Biochemist: The site mixes exposed hydrophobic side chains with charges of both signs, spread over helix, strand and a long loop. How does a binder cover the greasy parts while satisfying the polar ones? The target is endoribonuclease YbeY from the Patescibacteria group, and the binder is a 93-residue helical minibinder.

Target: MMIEINNRTYHKINLNLVKRLVNKFARAYKVEQKEISIAFIGDAEIKKLNRAYRQKDEPTDILSFAPLNNAESDVTGQAGEDNFLGELVIDYSQIKRQAGQFDHSARQEMIFILVHGLLHLVGYDDKTERGRKQMIKLGEKFIKKLKI

Starting binder: SKEEKKIDAAFAVADESAKKGAKEMLEIIKKIKDKEKKEEAKELYNEFVKIFYKLRRQMIAAVNNLDKLKELLKEVLAAIKIYIALIENVKNQ

Structural biologist: All structures here are predicted, and each mutation's effect is inferred from how a model rates the interface, not from measurement. Every trial is compared with the reference, the best design up to that point.

Biochemist: In helix 1, binder F11 rests against target L49, A52 and Y53. Is predicted binding worse or better with F11L?

Structural biologist: Neither, so the reference stays. Leucine keeps A52 and Y53 but loses L49. A smaller hydrophobic side chain apparently covers enough of this patch.

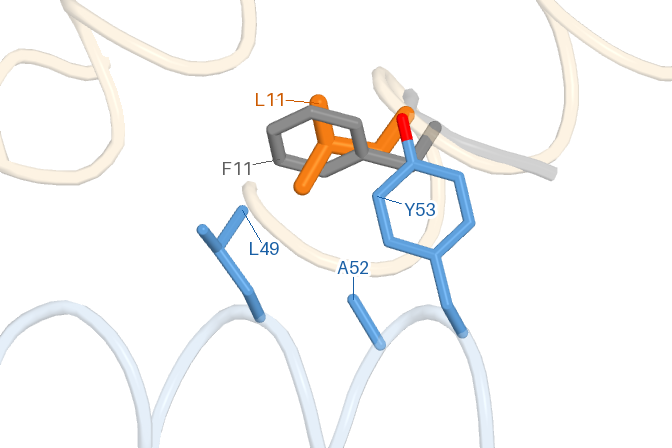
F11L beside target L49, A52 and Y53, with the old side chain gray, the new one orange and target residues blue. Here and below, any dashes link polar atoms that lie close in one sampled model; the text counts only contacts that most of the models share.

Biochemist: Binder E4, in helix 1, forms a salt bridge with target R51 and lies near target D57. Binder V63, in a loop, touches target E45, K48 and L49. Is E4R with V63P expected to enhance or reduce affinity?

Structural biologist: Expected to reduce it greatly, and the model cannot place the binder reliably. Arginine would face another positive charge, while proline constrains the backbone. Either could be responsible.

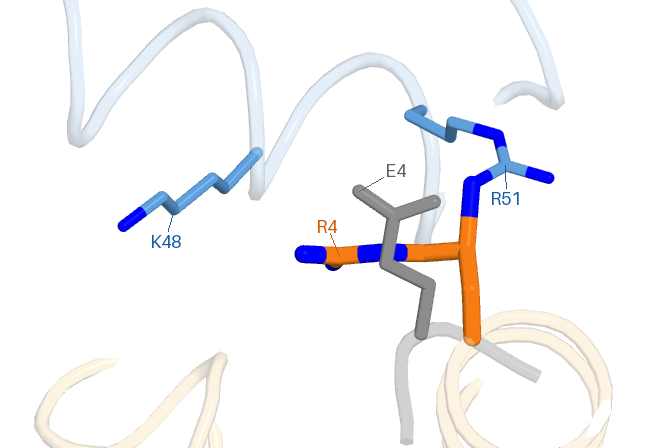
E4R with target K48 and R51.

Biochemist: Binder loop residue N64 hydrogen-bonds to target K48. Where does N64G stand in predicted binding?

Structural biologist: About level with the reference, and it is not kept. Glycine only grazes K48, so that hydrogen bond seems dispensable, perhaps because water can satisfy the lysine instead.

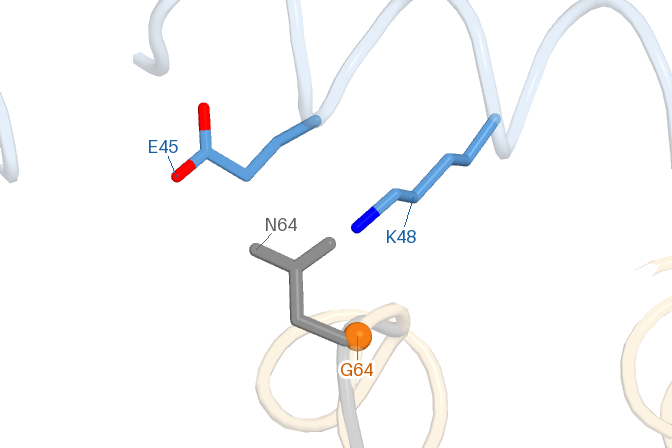
N64G with target E45 and K48.

Biochemist: Back to binder V63, against target E45, K48 and L49. How does V63K alone affect computed affinity?

Structural biologist: It falls sharply, with no dependable binding arrangement. Lysine might have paired with E45, but it also brings a long, charged chain beside K48 and hydrophobic L49. I infer that this spot suits a compact nonpolar residue.

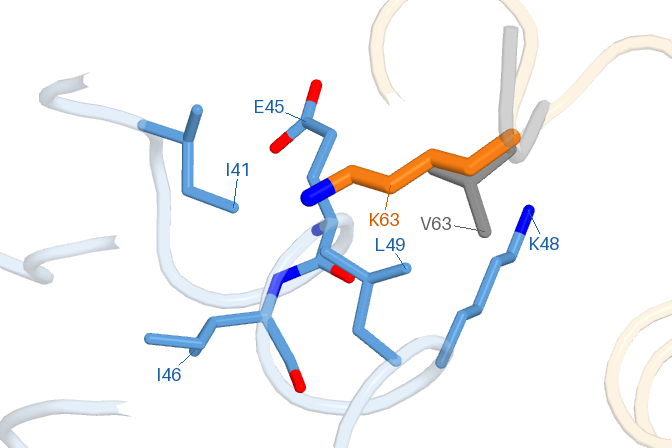
V63K overlaid on the reference pose, with target E45, K48 and L49.

Biochemist: Binder E4 pairs with target R51, and binder R57, in helix 2, lies against target E87. What is the predicted verdict on E4Y with R57N?

Structural biologist: Strongly unfavourable, and the docking becomes uncertain. Tyrosine replaces the acid with a bulky ring, while asparagine removes a long positive side chain from an acidic neighbourhood. Their effects cannot be separated.

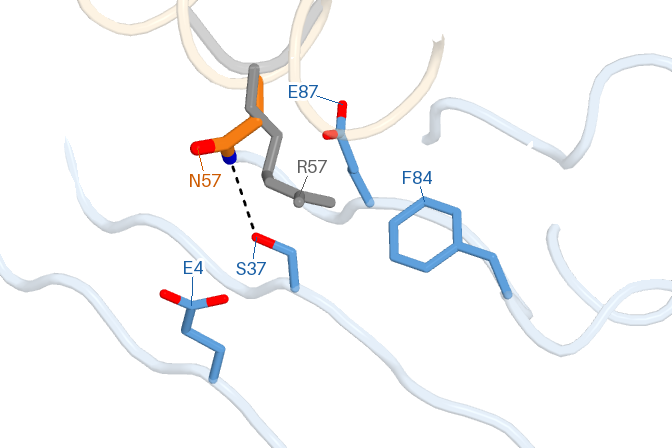
R57N with target E4, S37, F84 and E87.

Biochemist: Binder K30, in helix 1, touches target V75, and binder F48, in helix 2, just brushes target L68. Is K30R with F48Q predicted to be better, worse or a tie?

Structural biologist: A tie, so neither is kept. Neither new residue holds a steady target contact. Binder K42 shifts from target T76 to A79, and binder A22 and I29 lose their contacts, suggesting that this edge tolerates rearrangement.

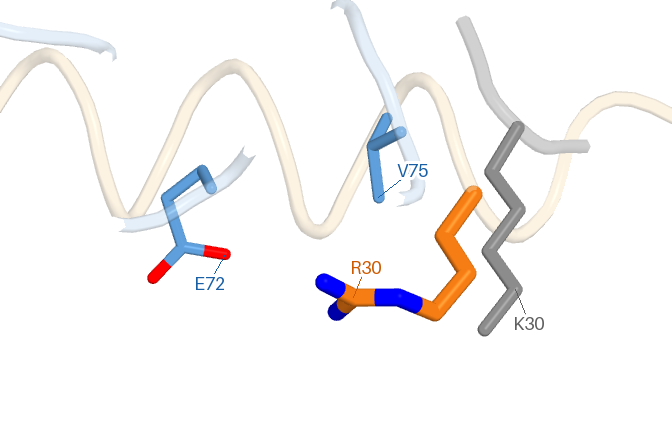
K30R with target E72 and V75.

Biochemist: Binder L26, in helix 1, leans on target T76. Is modelled binding worse or better with L26N?

Structural biologist: Essentially unchanged, and the reference stands. Asparagine merely skims target N69 and V75, and binder I29 also leaves T76. Hydrophobic contact with this stretch of loop appears to contribute little.

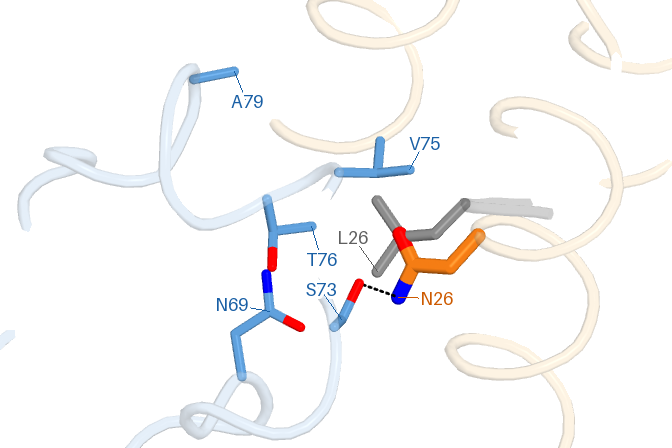
L26N with target N69, V75 and T76.

Biochemist: Binder R56, in helix 2, lies against target F65 and hydrogen-bonds to the backbone of target A66. Should we expect R56L to enhance or reduce affinity?

Structural biologist: The prediction is a large reduction. Leucine makes only glancing contact with target Y53. Binder Y53 picks up a hydrogen bond to the A66 backbone, evidently without compensating. Arginine probably fits because it can both cover a ring and reach a backbone carbonyl with its hydrogen-bond donors.

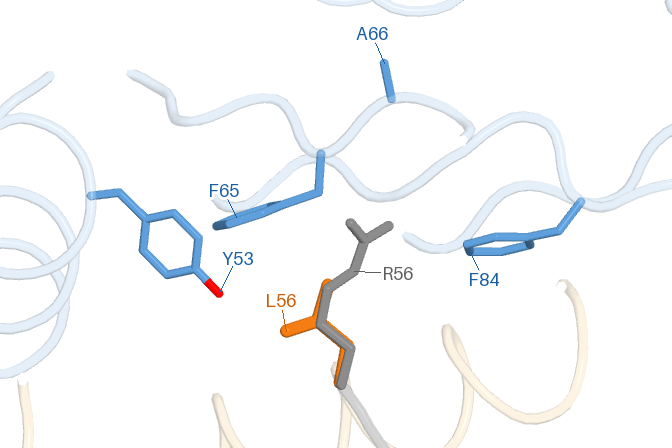
R56L with target Y53, F65 and A66.

Biochemist: In helix 2, binder Y45 contacts target A79, and binder N46 scarcely reaches target Q78. Where does Y45L with N46W stand in the predictions?

Structural biologist: Behind the reference. Tryptophan settles against target E81 and D82, but leucine only brushes V75, and several helix 1 contacts disappear. A large ring may be poor company for those acids, or the tyrosine may be missed.

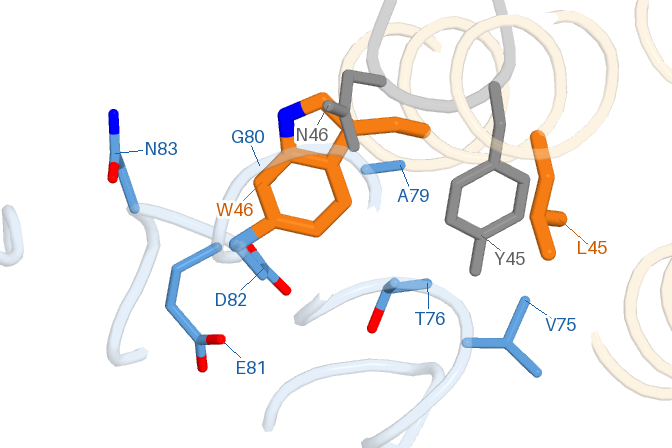
Y45L and N46W with target V75, A79, E81 and D82.

Biochemist: Again take binder E4, between target R51 and D57, and binder R57, against target E87. What do E4N and R57K together do to computed affinity?

Structural biologist: It increases, and this variant becomes the reference. Asparagine still touches R51, giving up the salt bridge but also the like-charge encounter with D57. Lysine forms a salt bridge with the target's own E4, on a strand. Relieved repulsion, the new charge pair or both could explain the gain.

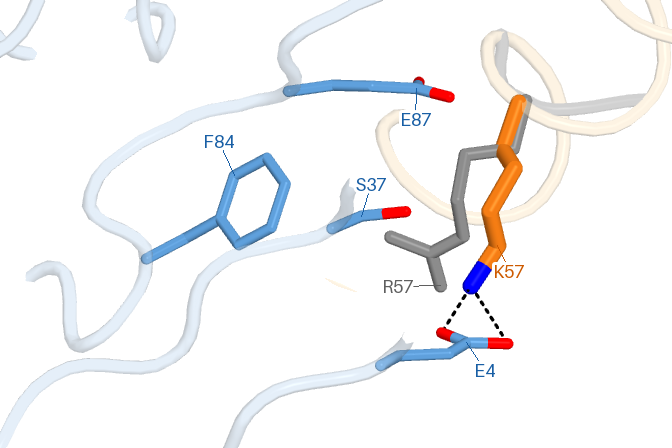
R57K with target E4, S37, F84 and E87.

Biochemist: In this reference, binder F11 covers target L49, A52 and Y53, and binder N46 touches target G80. What is the predicted verdict on F11R with N46S?

Structural biologist: Very unfavourable, with no trustworthy placement of the binder. Since leucine is tolerated at 11, I suspect the cost of putting a charge on that hydrophobic patch, though serine may contribute.

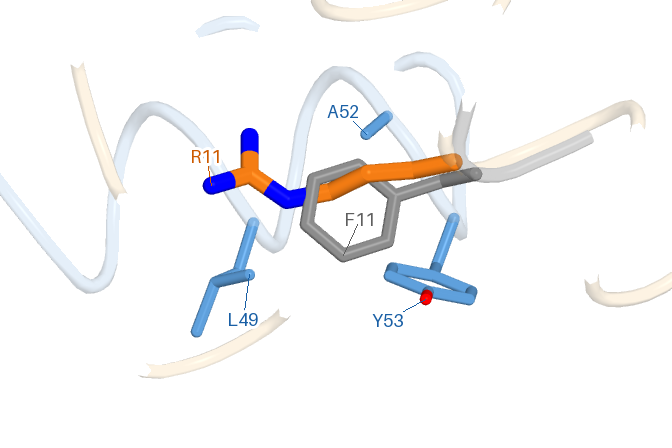
F11R with target L49, A52 and Y53.

Biochemist: Binder D8, in helix 1, touches target R51 and A52, making a salt bridge with the arginine. Better, worse or tie for D8N in the model?

Structural biologist: Much worse. Asparagine is nearly the same shape and touches the same residues, but the salt bridge is gone. That points to the charge itself, perhaps especially now that binder position 4 is neutral.

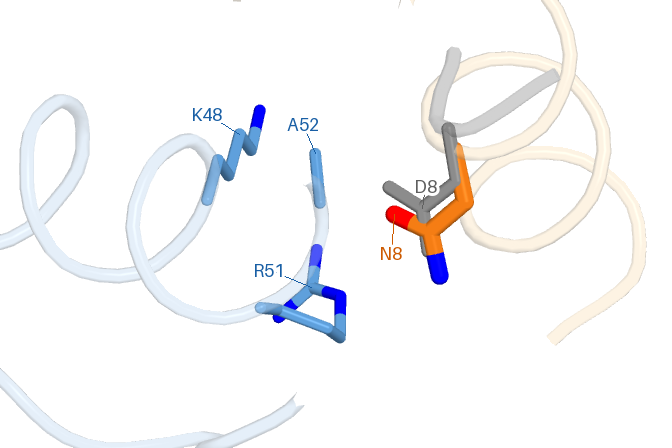
D8N with target K48, R51 and A52.

Biochemist: Binder R56 contacts target F65 and hydrogen-bonds to the F65 and A66 backbone, while binder K57 pairs with target E4. Is predicted binding worse or better with R56K plus K57E?

Structural biologist: Far worse. Lysine 56 loses the backbone bonds and only grazes target Y53 and F65, while glutamate 57 puts acid beside acid. New contacts, including a salt bridge from binder K54 to target E4, do not make up for it. Both mutations plausibly hurt.

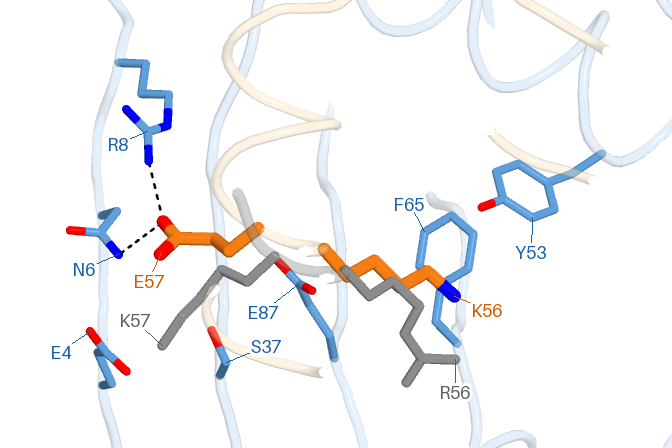
R56K and K57E with target E4, Y53, F65 and E87.

Biochemist: Binder K81, in helix 3, has no stable contact with the target. Is K81D expected to enhance or reduce affinity?

Structural biologist: Neither, and it is not kept. Aspartate makes no lasting contact either, so the charge reversal is probably too distant to matter.

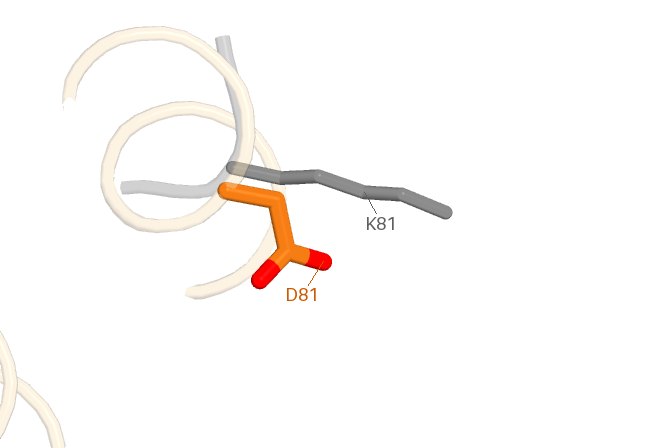
K81D, with no target residue near enough to draw.

Biochemist: Binder K19, in helix 1, brushes target L68. Binder Y53, in helix 2, sits against target P67, D82 and F84, hydrogen-bonding to D82 and the L68 backbone. Where does K19M with Y53M stand in predicted binding?

Structural biologist: Behind the reference. Methionine 19 gains firmer contact with L68, and methionine 53 keeps P67 and F84, but the tyrosine's hydrogen bonds vanish. Their loss is the likelier cause, although neither mutation is tested alone.

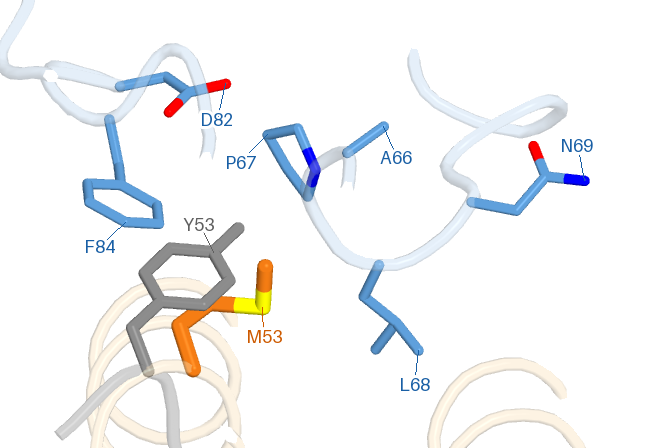
Y53M with target P67, L68, D82 and F84.

Biochemist: Binder V49, in helix 2, is only just within reach of target L68 and D82. How does V49K affect computed affinity?

Structural biologist: It increases, and the mutation is kept. Lysine lies along L68, hydrogen-bonds to target N70 and forms a salt bridge with D82, while binder K57 also gains contact with target E87. Lysine seems to suit this mixed surface by offering a nonpolar stem and a charged tip where valine falls short.

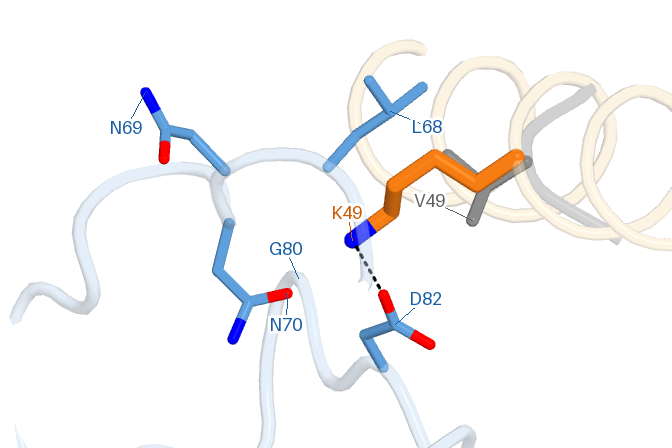
V49K with target L68, N70 and D82.

Biochemist: Which design is best overall?

Structural biologist: That last variant, which carries E4N, V49K and R57K. It is predicted to bind far better than the start, with a confidently modelled interface.

Final binder: SKENKKIDAAFAVADESAKKGAKEMLEIIKKIKDKEKKEEAKELYNEFKKIFYKLRKQMIAAVNNLDKLKELLKEVLAAIKIYIALIENVKNQ

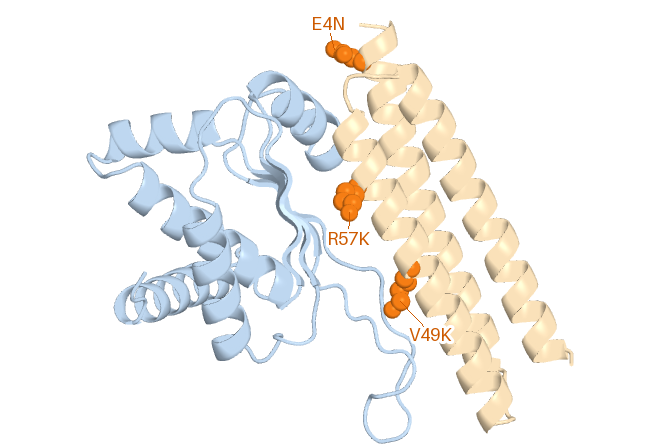
The final complex, with the target pale blue, the binder pale orange and side chains that differ from the start as orange spheres.

Biochemist: So what does this target want from a binder?

Structural biologist: The predictions favour hydrophobic cover with well-placed polar groups around it. At the target's helix, they favour an acid at binder position 8 for target R51, phenylalanine or leucine at 11, and compact valine at 63. Binder I60 and F52 also cover hydrophobic target residues, but are untested.

Along helix 2, they favour arginine at 56 for the target's F65 and A66 backbone, and lysine at 49 for target N70 and D82. Tyrosine at 53 and lysine at 57, the latter alongside asparagine at 4, are also preferred, though that evidence comes from paired mutations. Binder positions 26, 30, 48, 64 and 81 tolerate the substitutions tried.

The predictions argue against neutralising 8, replacing the arginine at 56 or putting lysine at 63. Less certainly, they also warn against a charge at 11, an acid at 57 and the loss of the tyrosine's hydrogen bonds at 53.